Client: An arginine stands out among the leucines and alanines of the site on my target, DNA polymerase III subunit delta from Paracoccaceae. The target sequence is: MTLSHPGLATLRRPGLLMQAARHGLAHYRRARLLPRLLGGETRPERALPRLIEAEARLEETRLRGDAAYSIPAHVEMLVALLAEARLAAGRPVG

My starting nanobody is: EVQLVESGGGLVQAGESLRLSCAASGSISNFYNVGWYRQPPGKQREGVAAIILELGIEYAESVKGRFAISKANAKNTVYLQMNSLRPEDTAVYYCKVVSTSGSYWGQGTQVTVSS

Consultant: Every structure here, and every verdict on binding, is computed rather than measured. Numbering runs sequentially along each chain. Substitutions are always in the binder, and each trial is compared with the baseline, the best design so far.

Client: Ile28 has no steady contact, Ala50 grazes target Ala89 and Pro92, and Leu55 rests on target Leu25, Leu82 and Arg86. Good or bad for binding: Ile28Tyr+Ala50Ser+Leu55Ile?

Consultant: Bad, by prediction. No reliable pose emerges, and the blame cannot be divided among the three.

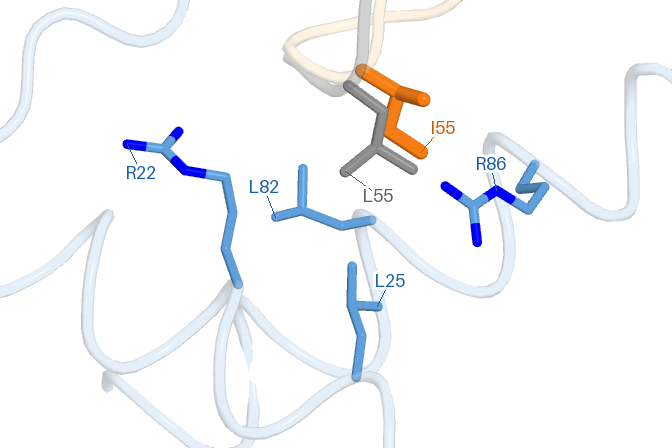
Leu55Ile near target Arg22, Leu25, Leu82 and Arg86, with the old side chain gray, the new orange and target residues blue. Each close-up shows one of several predicted models, with close polar atoms joined by dashes; some don't hold up in repeat predictions, and the text doesn't count them.

Client: Tyr32, in CDR1, lies against target Ala9, Leu48 and Ile52. Is the Tyr32Asp variant going to bind worse?

Consultant: Yes, far worse in the prediction, with no convincing pose. A charged carboxylate probably suits this greasy patch poorly.

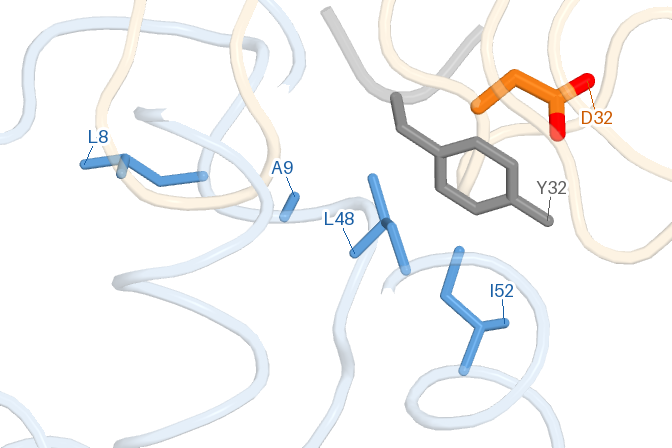
Tyr32Asp with target Leu8, Ala9, Leu48 and Ile52.

Client: Ser29 has no steady partner, and Phe31 makes backbone hydrogen bonds with target Gly7 and Ala9. Glu54, in CDR2, salt-bridges target Arg22 and hydrogen-bonds to target Leu11's backbone. Does Ser29Ile+Phe31Gly+Glu54Ile strengthen the hold?

Consultant: No, predicted binding gets much weaker, and the pose is uncertain. Isoleucine cannot form that salt bridge and glycine loosens a loop, so either could contribute.

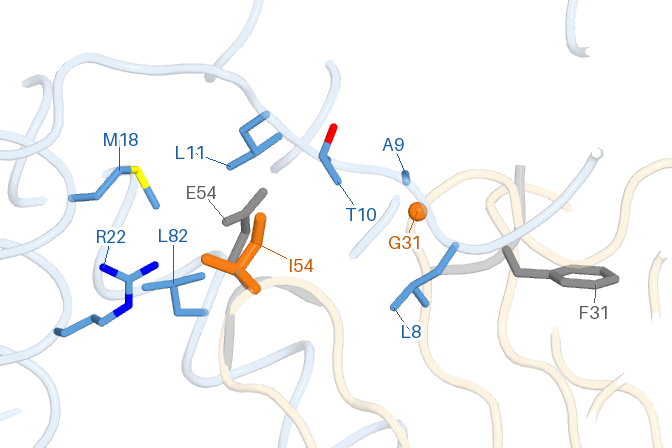
Glu54Ile and Phe31Gly laid onto the baseline pose, near target Leu8, Ala9, Leu11 and Arg22.

Client: Val34 only brushes target Leu8. Good or bad: Val34Tyr?

Consultant: Neither, as computed. The tyrosine skims target Ala9 and the pose shifts. CDR2 gains contacts while Phe31 loses its backbone bonds, perhaps an even trade.

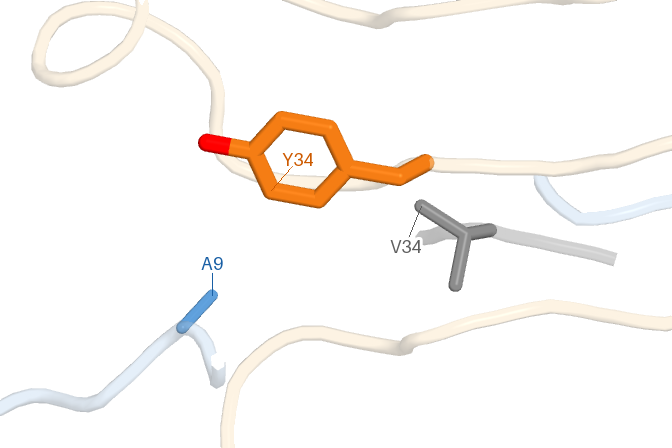
Val34Tyr beside target Ala9.

Client: Back to Tyr32, on target Ala9, Leu48 and Ile52. Will Tyr32Val bind worse?

Consultant: No, about equally in the model. Valine still reaches target Leu48 and Ile52, suggesting that nonpolar contact matters more here than a ring. The baseline stays.

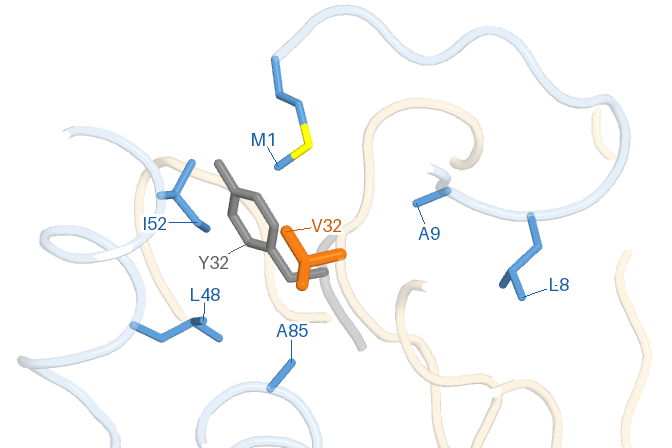
Tyr32Val with target Ala9, Leu48, Ile52 and Ala85.

Client: Ser99, in CDR3, scarcely reaches target Pro49. Does Ser99Leu strengthen binding?

Consultant: Yes, predicted binding strengthens, and this becomes the baseline. The leucine has no steady target contact, so the effect may be indirect. Binder Glu54 gains a hydrogen bond to target Ser4, and binder Lys71 one to target Gly7's backbone.

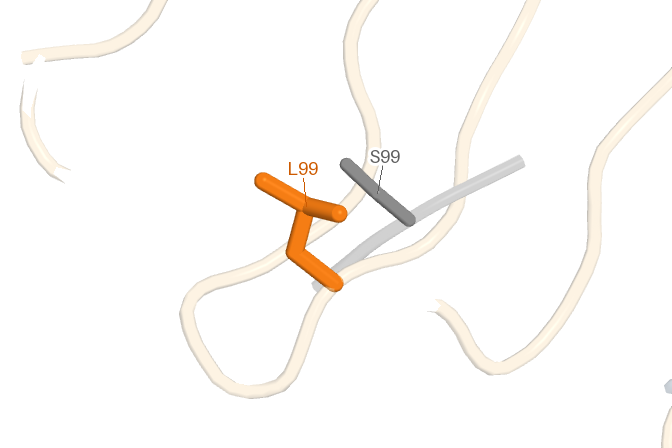
Ser99Leu, with no target residue near enough to draw.

Client: Phe31 now holds just its backbone bond with target Ala9. Good or bad: Phe31Tyr?

Consultant: Bad, the model says. Tyrosine keeps that bond and leans on target Leu8, but the new bonds to target Ser4 and Gly7 vanish, which may explain the drop.

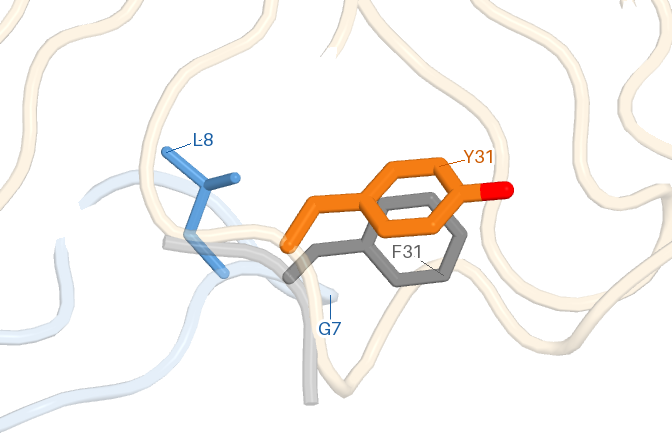
Phe31Tyr beside target Gly7 and Leu8.

Client: Ile57, in CDR2, lightly touches target His5. Is Ile57Pro going to bind worse?

Consultant: Yes, it is predicted to be much worse, with no dependable pose. So faint a contact doesn't explain that; proline may constrain the backbone awkwardly in this particular loop sequence.

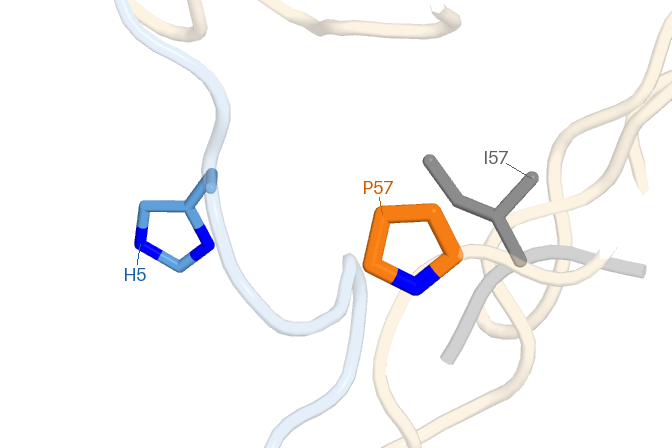
Ile57Pro near target His5.

Client: Phe31 bonds to target Ala9, Leu53 sits on target Leu81, and Ile57 brushes target His5. Does Phe31Tyr+Leu53Ile+Ile57Pro strengthen the hold?

Consultant: Yes, greatly, by prediction, and all three enter the baseline. In a shifted pose, Tyr31 hydrogen-bonds to the backbone of target Gly7 and Ala9, Ile53 lies along target Ala9, Thr10 and Leu11, and binder Tyr32 reaches target Leu11 and Leu81. Two of these substitutions lose individually, so they apparently depend on their context. Leu53Ile is untested alone and cannot take sole credit.

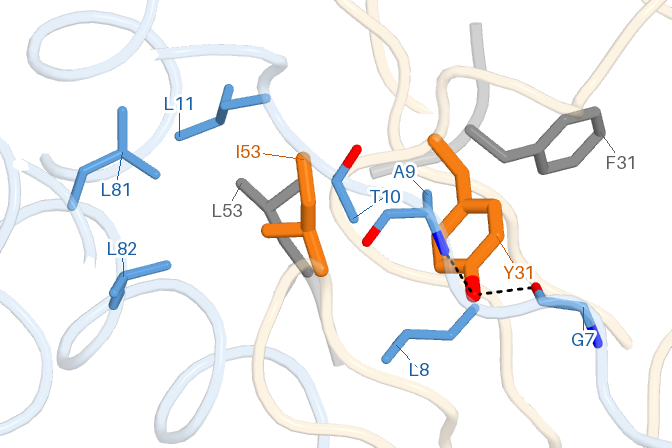
Leu53Ile and Phe31Tyr with target Gly7 through Leu11, Leu81 and Leu82.

Client: Leu55 still rests on target Leu25, Leu82 and Arg86. Good or bad: Leu55Ile alone?

Consultant: Neither, in the prediction, so leucine stays. Isoleucine loses target Arg86 but keeps both target leucines, which seems to be enough.

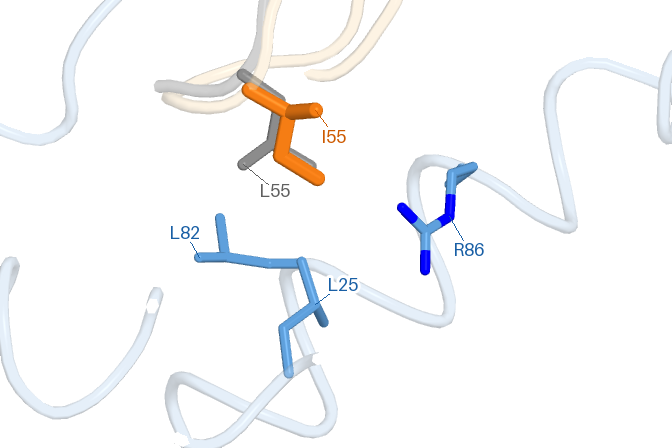
Leu55Ile with target Leu25, Leu82 and Arg86.

Client: Tyr32 contacts target Leu11, Ile52 and Leu81, Glu54 pairs with target Arg22, and Leu99 grazes target Ile52. Will Tyr32Arg+Glu54Gln+Leu99Ile bind worse?

Consultant: Yes, far worse as modelled, and no trustworthy pose appears. Putting charge on a nonpolar patch and removing it opposite the arginine are both plausible causes.

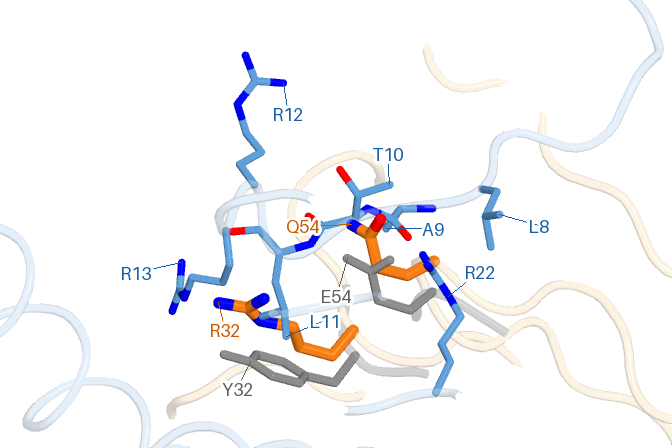
Glu54Gln and Tyr32Arg laid onto the baseline pose, near target Leu8 through Arg13 and Arg22.

Client: Tyr31 bonds to target Gly7 and Ala9, Asn33 bonds to target Ala85's backbone, and Leu55 covers target Leu25, Leu82 and Arg86. Does Tyr31Leu+Asn33Phe+Leu55Trp strengthen binding?

Consultant: No, expected binding falls sharply, and the pose is unresolved. Two side chains that can hydrogen-bond disappear, and tryptophan may be too bulky, but these effects cannot be separated.

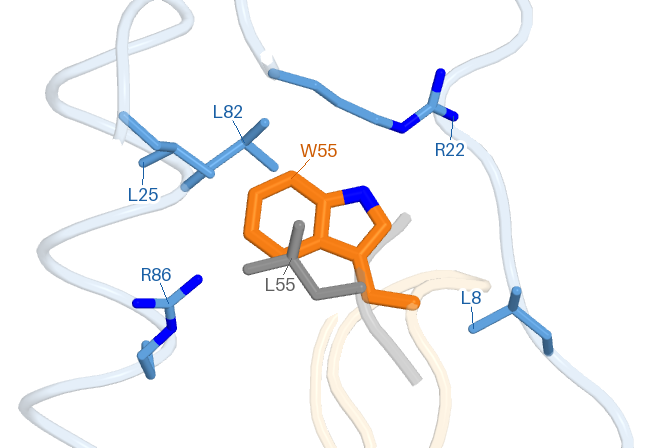
Leu55Trp laid onto the baseline pose, near target Arg22, Leu25, Leu82 and Arg86.

Client: Besides pairing with target Arg22, Glu54 bonds to the backbone of target Ala9 and Leu11 and presses against target Thr10, Leu11, Met18 and Leu82. Good or bad: Glu54Asp?

Consultant: Very bad, by prediction. Aspartate keeps the salt bridge and hydrogen bonds but no longer nestles against target Leu11 and Leu82. Charge alone seems insufficient; glutamate's extra methylene probably helps fill the pocket.

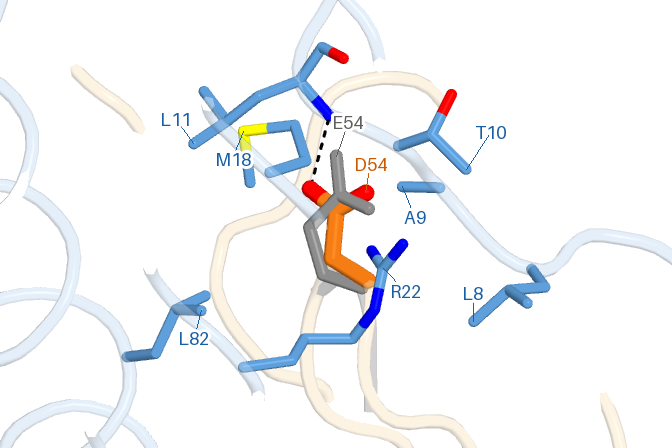
Glu54Asp with target Ala9, Leu11, Met18, Arg22 and Leu82.

Client: Thr100, in CDR3, just reaches target Ile52. Is Thr100Ala going to bind worse?

Consultant: No, better as computed, and it joins the baseline. Alanine touches that residue just as faintly, and the binder's own Ile52 loses contact with target Ala89, so the contacts don't explain the gain.

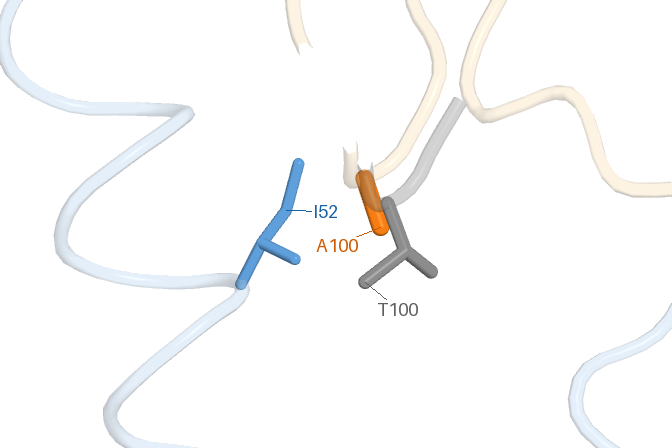
Thr100Ala beside target Ile52.

Client: Ser29 skims target Ala9, Glu54 holds target Arg22 and the nearby loop backbone, and Pro57 now rests on target His5. Does Ser29Ile+Glu54Tyr+Pro57Ser strengthen the hold?

Consultant: No, modelled binding is much weaker. The pose moves, and Tyr54 meets target Leu11 and Leu81 without glutamate's polar bonds. Binder Tyr31 loses its hydrogen bonds, and Ser57 has no steady partner. Losing the glutamate is a likely cause, though not an isolated one.

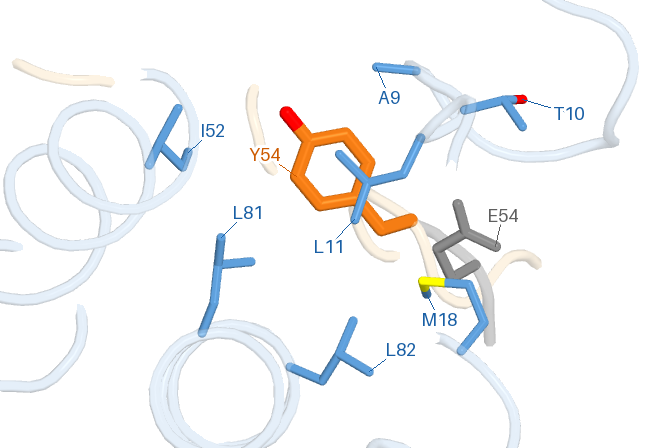
Glu54Tyr with target Ala9, Leu11, Met18, Leu81 and Leu82.

Client: Tyr32 remains against target Leu11, Ile52 and Leu81. Good or bad: Tyr32His?

Consultant: Decidedly bad, the prediction says, although histidine touches the same three residues. Its more polar ring probably suits them poorly, consistent with aspartate's loss and valine's tolerance earlier.

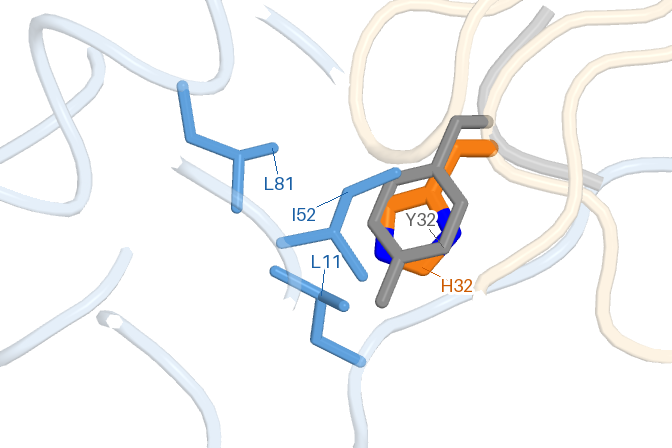
Tyr32His with target Leu11, Ile52 and Leu81.

Client: Ser29 brushes target Ala9, Asn33 bonds to target Ala85's backbone and touches target Ala89, and Tyr59 has no steady contact. Will Ser29Val+Asn33Tyr+Tyr59Ile bind worse?

Consultant: Yes, far worse by prediction, without a credible pose. A ring at position 33 may crowd the target helix, but both variants with one also carry other substitutions.

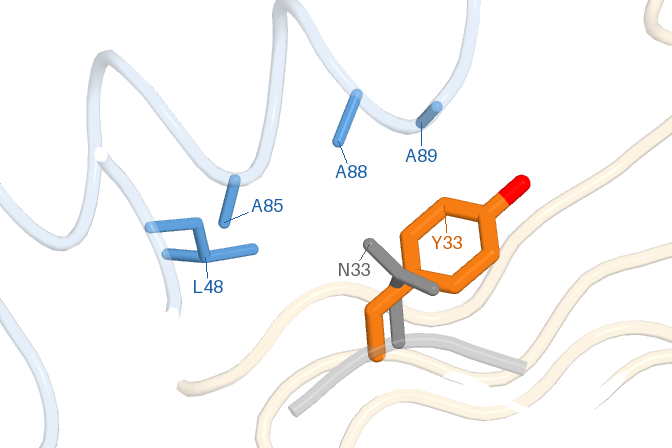
Asn33Tyr near target Leu48, Ala85, Ala88 and Ala89.

Client: Which design comes out best?

Consultant: The one carrying Phe31Tyr+Leu53Ile+Ile57Pro+Ser99Leu+Thr100Ala. It is predicted to bind far better than the start, with a confidently modelled interface. Its sequence is: EVQLVESGGGLVQAGESLRLSCAASGSISNYYNVGWYRQPPGKQREGVAAIIIELGPEYAESVKGRFAISKANAKNTVYLQMNSLRPEDTAVYYCKVVLASGSYWGQGTQVTVSS

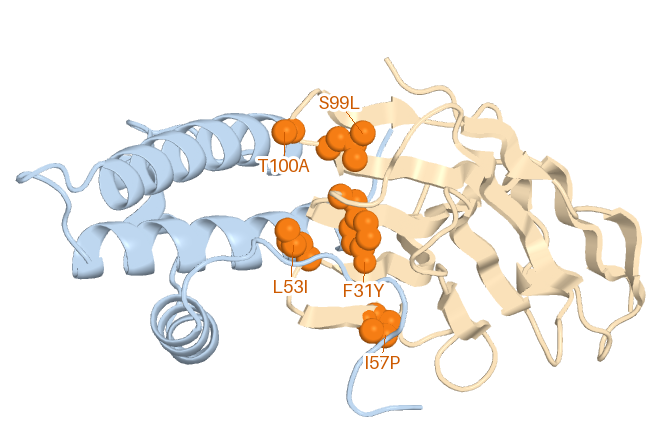
The final complex, target pale blue and binder pale orange, with side chains that differ from the start as orange spheres.

Client: So what does this target want from a binder?

Consultant: The predictions favor glutamate at binder position 54, long enough to pair with target Arg22 while touching target Met18 and Leu82. They favor tyrosine at 31 and isoleucine at 53 along the target's Gly7 to Leu11 loop, as a set with proline at 57. Position 32 needs a largely nonpolar side chain near target Ile52, and 55 takes leucine or isoleucine against target Leu25 and Leu82. Asn33 and the framework's Tyr37 supply hydrogen bonds to the target backbone from Ala85 to Ala89. Leucine at 99 and alanine at 100 help for unclear reasons.

They argue against shortening Glu54, against aspartate or histidine at 32, and against introducing Tyr31 or Pro57 alone. On evidence from combinations only, they also disfavor uncharged residues at 54 and bulky rings at 33 or 55.